# An antibody Fv against a Flammeovirga mRNA interferase

An aspartate marks this site on the mRNA interferase from Flammeovirga. It follows an isoleucine and a lysine in a surface loop, so a hydrophobic side chain, a positive charge and a negative charge come in direct succession. Nothing here comes from a binding experiment: every structure and every outcome is a computed prediction.

Target sequence: MKRGEIWLIDFDPSRGKEQKKVRPALIIGSDHLNGLPIRIILPITGTQRITHVAITASQDNGLIKDSFIDTVQIKSFSNERLIKKMGVIDNMTFAKVLAKVSHNLGLN

Starting Fv: VH: EVQLVESGGGLVQPGGSLRLSCAASGFTISDYEMHWVRQAPGKGLEWVAKIRASNGNTYYADSVKGRFTISADTSKNTAYLQMNSLRAEDTAVYYCSRTLGGGTSNYLAYWGQGTLVTVSS VL: DIQMTQSPSSLSASVGDRVTITCRASQDMEFDVAWYQQKPGKAPKLLIYSDDILQSGVPSRFSGSRSGTDFTLTISSLQPEDFATYYCQQDTPVLLPTFGQGTKVEIK

This is the structural model for those sequences.
């Protein structure tokens, strides 16, 4: 579970008979944190917004359709919620994501 | 106006091959995604494959992976479905379809009339 | 894996009836649904996309709605031309765009 990987993640774990809420997400946390039982992620959604970065679907990233990376909703999840690796983001798109997150956090 | 015309269907023996064509007009296929959907007689719709013509990215249903190949020739504005190792269960009307948009959804807004493939001894 | 289960498989109705068709996902994947109409010997026709947006030229008696993992196509007042088979299709970044098994709407 490394930085730049796209995973299916359980965002709302089920309680009893309720279904899980499963969504794609991008791991953005630095790999030096991988000893922790959590990962820092950005959700991937089908909704375009000005704060989102577009990602083109490909075999490498495992997405089935073009999607958008939500650079505002930074979340940390337990490793147990990471269900399945879908693929890996391309370097150019990842650079755009990190620049947008940095801007959103006021780090420029 | 958008039109899609399938061709290349017919009768083939099990283990045989066919190539289907989908000639597109009224749009440029490199701006969209092209899909194949099949329907066995008296049955429902089954999604088969798609291609993003601009970059050649392809996706296949598990039932056809390794036997079917979707391709596009942007100079002829035509998509193709190469079907190898055909089985009786591949008997269906094959539709080609174009997405509503350029790749943010898999909604199939335009459809051809279909071409019948019969796999029989 | 996610399955789309469509119900009922068939129904009989009279002109003027309100008709409801349901498509249920086996997991909450934060996906959208499209609905298609198919008449015998014809290609399918897109009716609704993004759960509830009518395709151009589709009559306003057709509507779509969503509640959790249940997606519903409603025909508010059935017309003679609406006797057909209806299919849902799921649209998600993470699954191939599969169809429900269909619902045949027949004249009573």
């Amino acid at each position: 579970m490394k930085r730049g990987e796209i995973w299916l993640i359980d965002f709302d774990p089920s309680r009893g008979k309720e279904q899980k809420k499963v969504r794609p997400a991008l791991i953005i946390g630095s790999d030096h944190l991988n000893g922790l039982p959590i990962r820092i992620i950005l959700p991937i959604t089908g909704t375009q917004r000005i704060t989102h970065v577009a990602i083109t679907a490909s075999q490498d990233n495992g997405l089935i359709k073009d999607s958008f990376i939500d650079t505002v909703q930074i979340k940390s999840f337990s490793n147990e919620r990471l269900i399945k690796k879908m693929g890996v983001i391309d370097n150019m798109t990842f650079a755009k994501v990190l620049a947008k997150v940095s801007h959103n956090l006021g780090l420029n | 106006e958008v039109q899609l015309v399938e061709s290349g269907g017919g009768l083939v023996q099990p283990g045989g091959s066919l190539r289907l064509s989908c000639a597109a007009s009224g749009f440029t296929i490199s701006d969209y995604e092209m899909h194949w959907v099949r329907q066995a007689p008296g049955k429902g719709l089954e999604w088969v494959a798609k291609i993003r013509a601009s970059n050649g990215n392809t996706y296949y249903a598990d039932s056809v992976k390794g036997r079917f190949t979707i391709s596009a020739d942007t100079s002829k504005n035509t998509a193709y479905l190469q079907m190898n190792s055909l089985r009786a269960e591949d008997t269906a009307v094959y539709y080609c379809s174009r997405t509503l948009g350029g790749g943010t959804s898999n909604y199939l807004a335009y459809w051809g009339q279909g071409t019948l493939v019969t796999v029989s001894s | 894996d996610i399955q789309m289960t469509q119900s009922p498989s068939s129904l009989s109705a009279s002109v003027g009836d309100r008709v409801t068709i349901t498509c249920r996902a086996s997991q909450d994947m934060e996906f959208d649904v499209a609905w298609y109409q198919q008449k015998p010997g014809k290609a399918p026709k897109l009716l609704i996309y993004s759960d509830d947006i009518l395709q151009s030229g589709v009559p306003s008696r057709f509507s779509g709605s969503r509640s959790g993992t249940d997606f519903t196509l409603t025909i508010s007042s059935l017309q003679p031309e609406d006797f057909a088979t209806y299919y849902c299709q799921q649209d998600t970044p993470v699954l191939l765009p599969t169809f429900g098994q269909g619902t045949k709407v027949e004249i009573k």

Numbering runs sequentially along each chain, without an antibody scheme. Antibody residues are labelled heavy or light, and unlabelled residues belong to the target.

## Heavy CDR2 and the aspartate

Round 1 made heavy R52S, replacing an arginine that formed a salt bridge with target D66. The variant ranked far worse than the starting design, which remained the running best. It could not be placed reliably on the target, so there were no new contacts to read. Serine has neither the reach nor the charge of arginine, and the ion pair probably helped to fix the antibody's orientation.

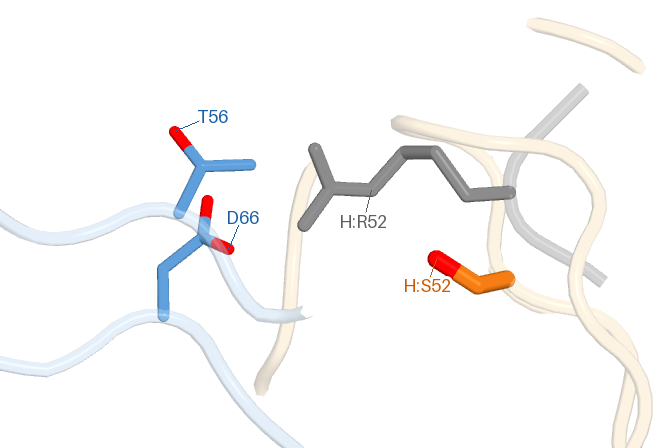
Heavy R52S near target T56 and D66, with the old side chain in gray, the new one in orange and target residues in blue. The close-ups each come from a single predicted structure, whose polar contacts are dashed; the discussion ignores those that don't recur across predictions.

## The light chain along the K21 to P24 strand

Round 2 brought light M29L/F31I. The methionine had rested against V22, while the phenylalanine had no lasting contact with the target. The pair was predicted to strengthen binding and became the running best. Light L29 still lay against V22, and light I31 found no regular partner, so the contacts did not explain the gain. An effect on the shape of the antibody loop was one possibility.

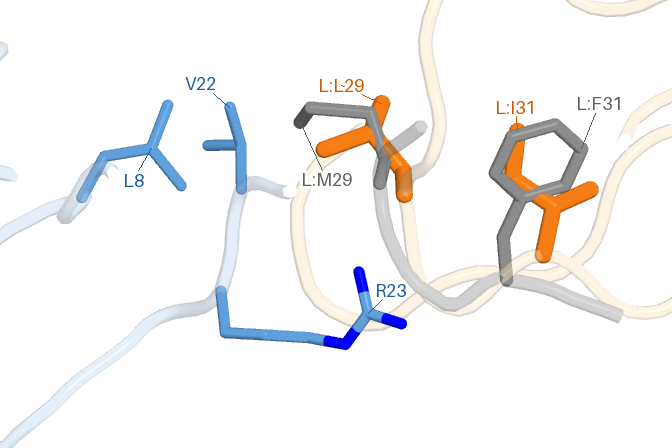
Light M29L/F31I with target L8, V22 and R23.

In round 3 the substitutions were light E30D/T92S. In the running best, the glutamate lay against R23 and T45 and hydrogen-bonded to T45, T47 and the backbone of G46. The threonine only grazed I64 and K65. This variant ranked better, and both changes were carried forward.

The shorter light D30 gave up the contacts with T45 to T47 and formed a salt bridge with R23, still resting against it. Light S92 behaved much as the threonine had, and heavy Y59 gained contact with target Q59. The interface may have settled more comfortably, but neither substitution, nor the new salt bridge, could be given the credit alone.

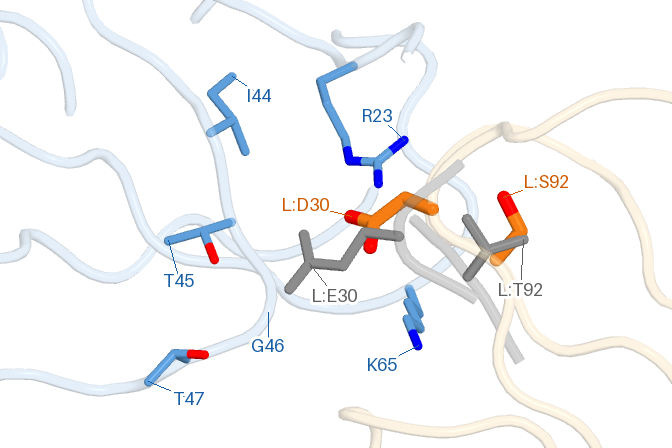
Light E30D/T92S with target R23, I44 to T47 and K65.

## Heavy CDR3 from base to tip

Round 4 introduced heavy T99D at the base of the loop, where the threonine made no consistent contact with the target. Predicted binding strengthened, making this the running best. The aspartate did not engage the target either. It may have influenced the loop's conformation or the local charge, but no direct contact accounted for the result.

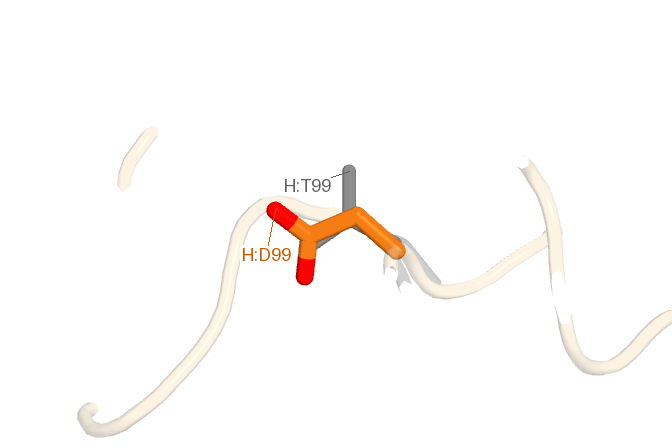
Heavy T99D, with no target residue near enough to be drawn.

Heavy S105P, in round 5, replaced a serine that just brushed K65. It ranked far worse and was dropped. The proline brushed K65 too, but heavy G103 lost its backbone hydrogen bond to D66, and heavy T104 came away from F68. Proline restricts the main chain and lacks an amide hydrogen, so it probably distorted the loop that presented these neighbours.

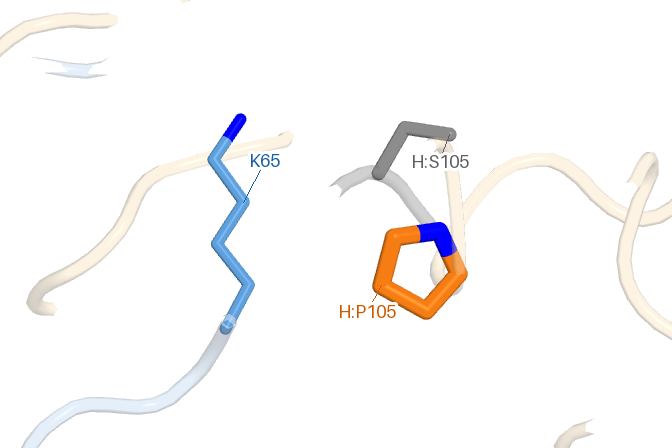
Heavy S105P beside target K65.

Round 6 tried heavy T104V/N106V. The threonine sat against D66 and F68, and the asparagine lightly touched I64 and K65. Together the substitutions were predicted to weaken binding greatly. Heavy V104 kept the same partners, heavy V106 had no stable target contact, and light D28 no longer leaned on K21. These shifts seemed small for such a penalty. The lost polar groups may have supported the loop, though their separate roles were unresolved.

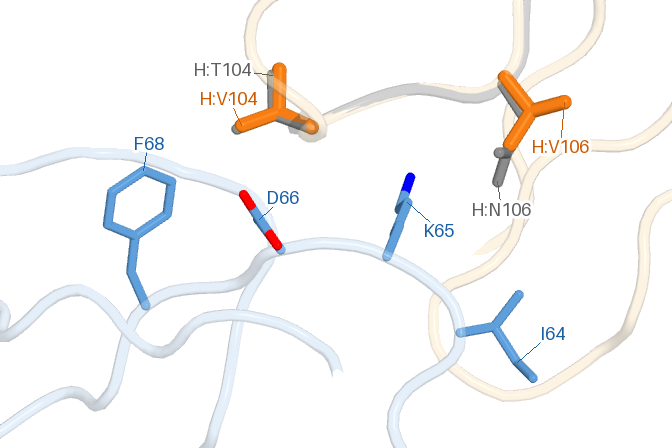
Heavy T104V/N106V with target I64, K65, D66 and F68.

## Where the chains meet at I64

Round 7 combined heavy Y59D with light P93L. The tyrosine hydrogen-bonded to the backbone of S58 and L63 and lay against Q59 and I64. The proline nestled against P24 and K65 and shared a main-chain hydrogen bond with I64. The combination ranked far worse than the running best.

Heavy D59 scarcely reached Q59 and I64. Light L93 kept the proline's contacts and spread onto I44, T45, G46 and S67. Elsewhere, heavy N57 gained a hydrogen bond to the Q59 backbone, and light D30 lost its salt bridge. Removing the aromatic ring was a plausible cost, but the leucine could also have crowded the site.

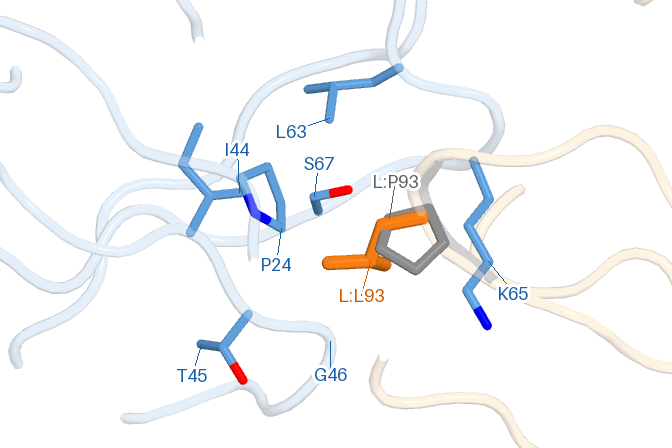
Light P93L with target P24, I44 to G46, L63, K65 and S67.

## Light CDR1 around R23

Round 8 made light I31F, restoring the original residue where isoleucine had no persistent target contact. The reversion ranked worse, so isoleucine stayed. Phenylalanine again made no regular contact. This single change suggested that light F31I had contributed in round 2, perhaps because the smaller side chain fitted better within the antibody.

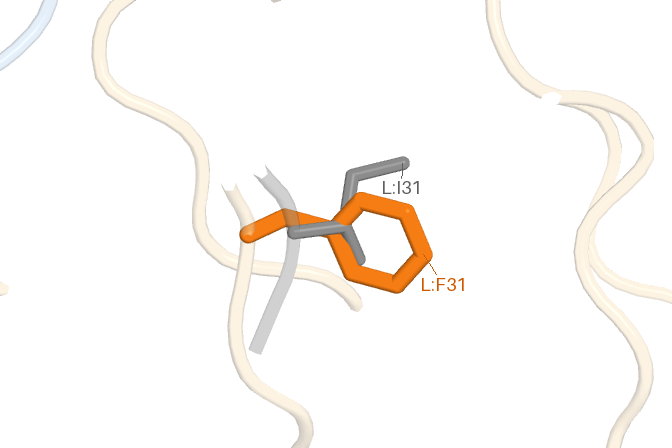
Light I31F, with no target residue within drawing range.

Light D28W followed in round 9. By now the aspartate paired its backbone with those of K20 and V22, rested on K21, and held R23 through both a backbone hydrogen bond and a salt bridge. The substitution was predicted to weaken binding. Tryptophan lay against Q19 and K21 but made none of those polar contacts, and the light D30 salt bridge also went. The bulky ring probably pulled the loop out of register with the strand.

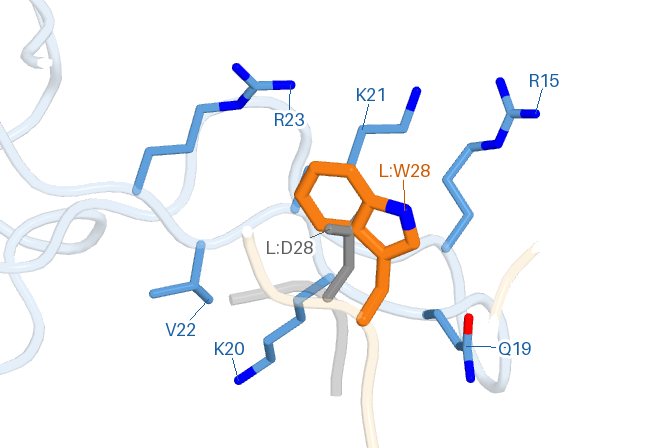
Light D28W with target R15 and Q19 to R23.

Round 10 tested light D28G/L95H, changing that strand-pairing aspartate along with a leucine that skimmed I64. This design ranked far worse. Light G28 retained only a faint touch on K20 and V22, light H95 still skimmed I64, and light D30 lost its ion pair with R23. Glycine can make backbone hydrogen bonds, so their loss suggested that the aspartate side chain had helped position the main chain. The histidine may have carried its own cost.

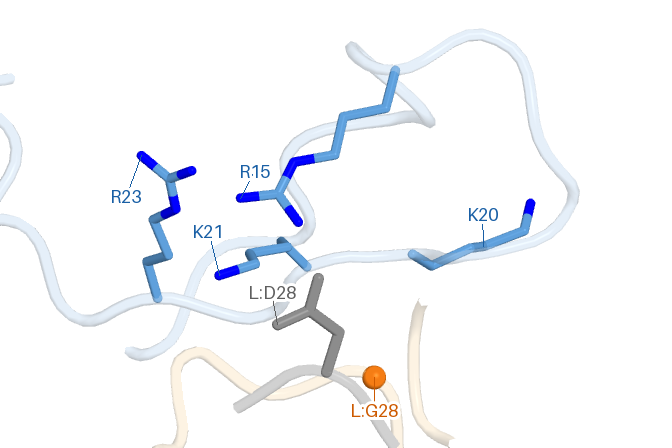
Light D28G with target R15, K20, K21 and R23.

In round 11, light D30W/L96F replaced the aspartate lying against and salt-bridged to R23, and a leucine in contact with I64. Predicted binding weakened sharply. The tryptophan covered R23, P24 and I44 to G46 without a salt bridge, while the phenylalanine stayed on I64. Either ring may have been too large for its space, despite the extra surface touched.

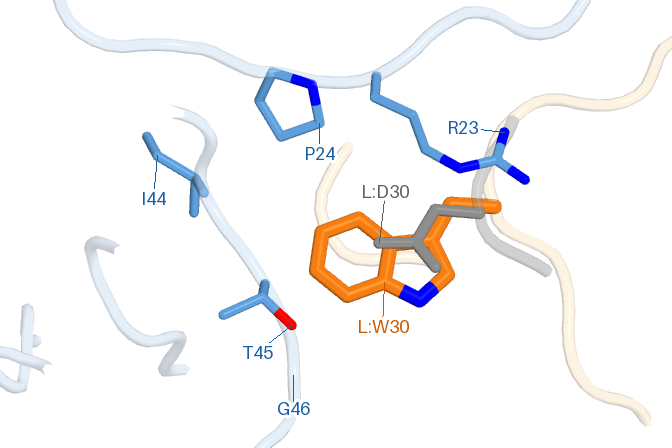
Light D30W with target R23, P24 and I44 to G46.

## Heavy CDR3 beside K65 and D66

Round 12 made heavy N106W, at the asparagine on the fringe of I64 and K65. It ranked far worse. The tryptophan found no settled target contact, and the light D30 salt bridge disappeared. Like valine in round 6, this hydrophobic replacement lost touch with the target, hinting that the small polar asparagine had a structural role in the loop.

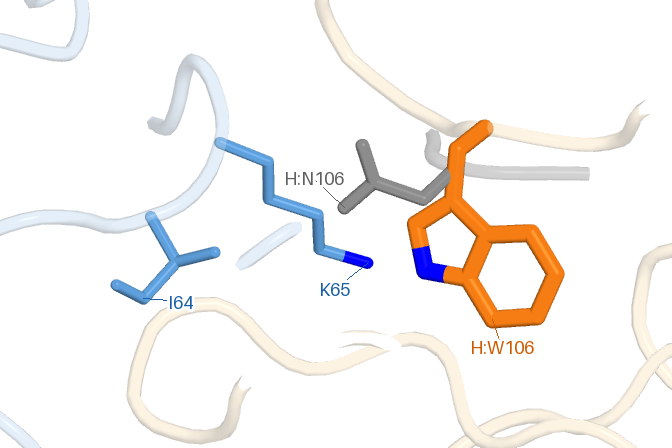
Heavy N106W near target I64 and K65.

Round 13 used heavy G103Q/S105W. The glycine hydrogen-bonded to D66, backbone to backbone, and the serine made glancing contact with K65. The pair was predicted to weaken binding. Heavy W105 reached D66, but heavy Q103 lost the hydrogen bond, heavy T104 left F68 and light L96 left I64. As in round 5, the loop tip seemed to have been displaced, here perhaps by added bulk or the loss of glycine's flexibility.

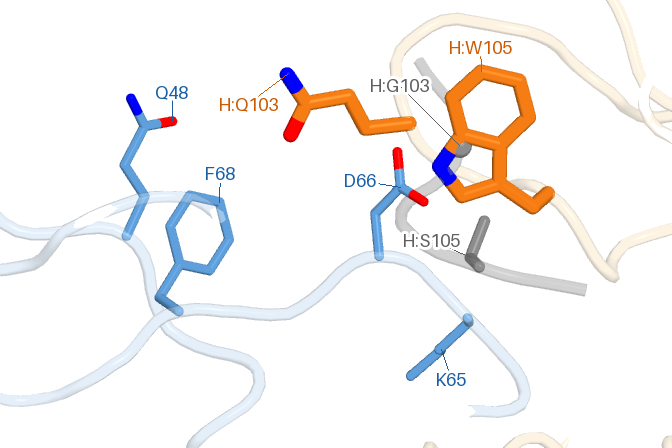
Heavy G103Q/S105W with target Q48, K65, D66 and F68.

## Across the site, from R23 to heavy CDR2

Light Q27N/D30W came in round 14. The glutamine had no regular target partner, whereas the aspartate held R23 by packing and charge. The variant ranked worse. Light N27 remained unengaged, light W30 touched only R23, and light D28 lost its packing with K21 and its backbone hydrogen bond to R23. Tryptophan may have disturbed the neighbouring strand contacts, although it was never tested alone at this position.

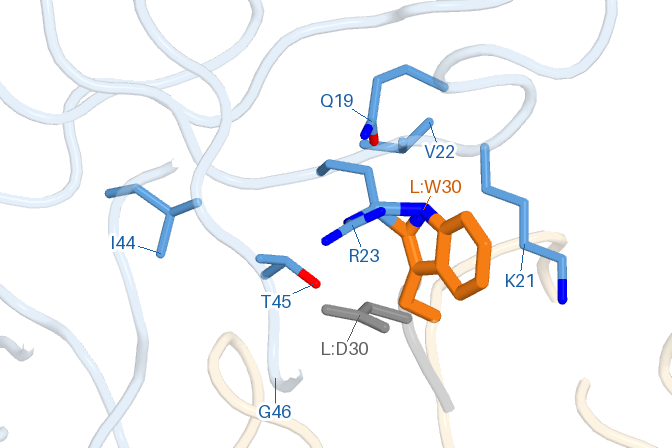
Light D30W with target Q19, K21 to R23 and I44 to G46.

Round 15 joined heavy R52N to light D28Y, replacing both the arginine paired with D66 and the aspartate bound along K20 to R23. Binding was predicted to weaken greatly. No dependable arrangement of the complex emerged. That echoed round 1 and fitted a need for the arginine, although an aromatic residue at light 28 had also been unfavorable by itself.

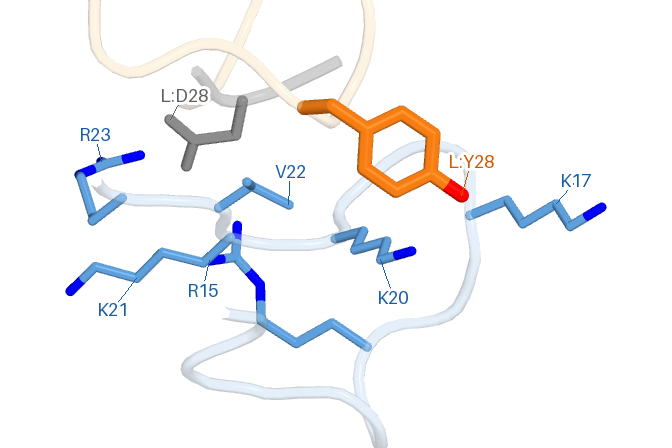
Light D28Y, laid onto the earlier design's pose, with target R15, K17 and K20 to R23.

Round 16 made light D30Q, exchanging the aspartate that packed and ion-paired with R23 for a neutral amide. The ranking was essentially unchanged, and the running best kept its aspartate. Glutamine still lay against R23, without the salt bridge. That bridge therefore appeared dispensable, making it a weak explanation for the gain in round 3 or for the setbacks in which it vanished.

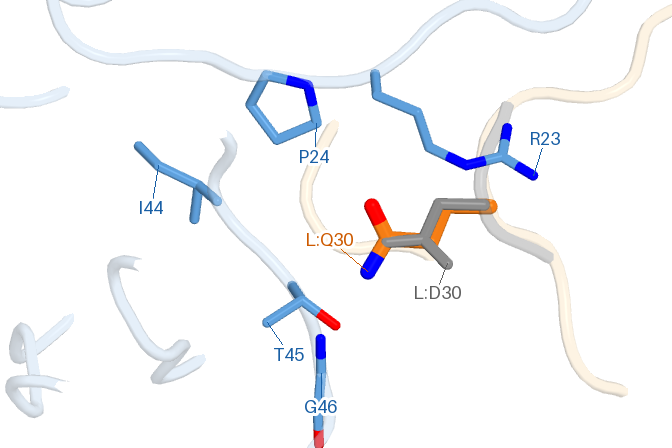
Light D30Q with target R23, P24 and I44 to G46.

Round 17 paired heavy Y59F with light D28S. The tyrosine had bonded to the S58 and L63 backbone while contacting Q59 and I64, and the aspartate had gripped K20 to R23. The result ranked worse. Heavy F59 lay against A57, S58, L63 and I64 but, lacking a hydroxyl, lost the hydrogen bonds. Light S28 only grazed V22, although light D30 gained a backbone hydrogen bond to that residue. Lost polar contacts at either position could have caused the decline.

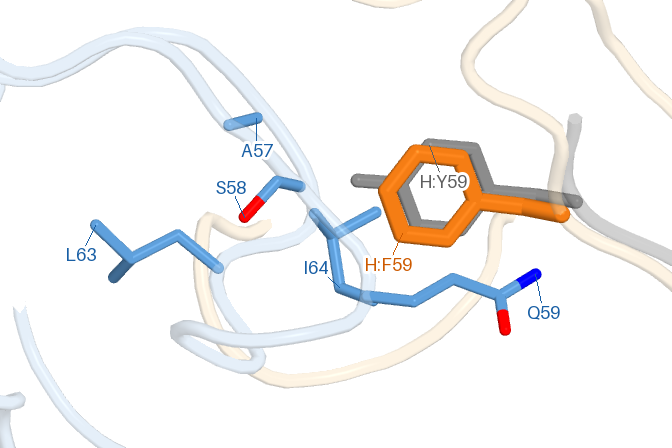
Heavy Y59F with target A57, S58, Q59, L63 and I64.

## The whole interface

The best design overall was the one reached in round 4, carrying heavy T99D and light M29L/E30D/F31I/T92S. It ranked far better than the start, and its interface was predicted with confidence.

Final Fv: VH: EVQLVESGGGLVQPGGSLRLSCAASGFTISDYEMHWVRQAPGKGLEWVAKIRASNGNTYYADSVKGRFTISADTSKNTAYLQMNSLRAEDTAVYYCSRDLGGGTSNYLAYWGQGTLVTVSS VL: DIQMTQSPSSLSASVGDRVTITCRASQDLDIDVAWYQQKPGKAPKLLIYSDDILQSGVPSRFSGSRSGTDFTLTISSLQPEDFATYYCQQDSPVLLPTFGQGTKVEIK

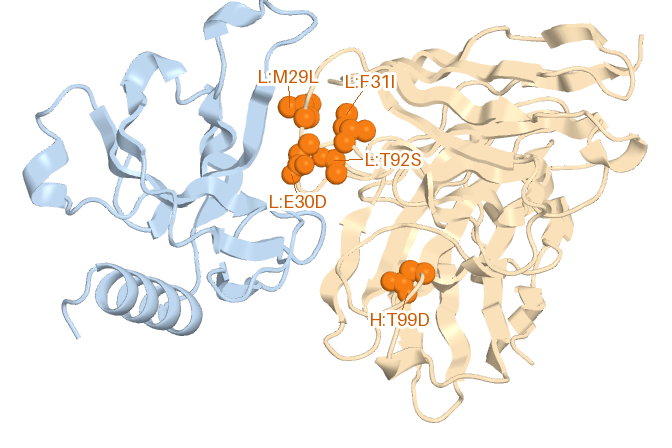
The final complex, with the target in pale blue, the binder in pale orange and side chains that differ from the start as orange spheres.

On the target loop from A57 to D66, the predictions favor arginine at heavy 52 to meet D66, and probably tyrosine at heavy 59 to combine packing with hydrogen bonds. They also favor a compact heavy CDR3 tip, with glycine at 103 and small polar residues at 104 to 106. Heavy K50 and light P93 bonded to the I64 backbone, light D91 paired with K65, light L96 covered I64, and light V94 met the hydrophobic patch of L8, P24 and M86, though none of these was varied alone.

Along the strand, the predictions favor aspartate at light 28 for backbone pairing and a charge opposite R23. The preferred design had leucine at light 29 against V22 and isoleucine at light 31, while light 30 accepted aspartate or glutamine. Heavy D99 and light I31 showed that residues without direct contacts can matter. The changes to avoid are shortening heavy R52, putting proline or large rings into the heavy CDR3 tip, and placing aromatics at light 28 or, less certainly, light 30. Variants that touched more surface while giving up polar contacts repeatedly ranked worse.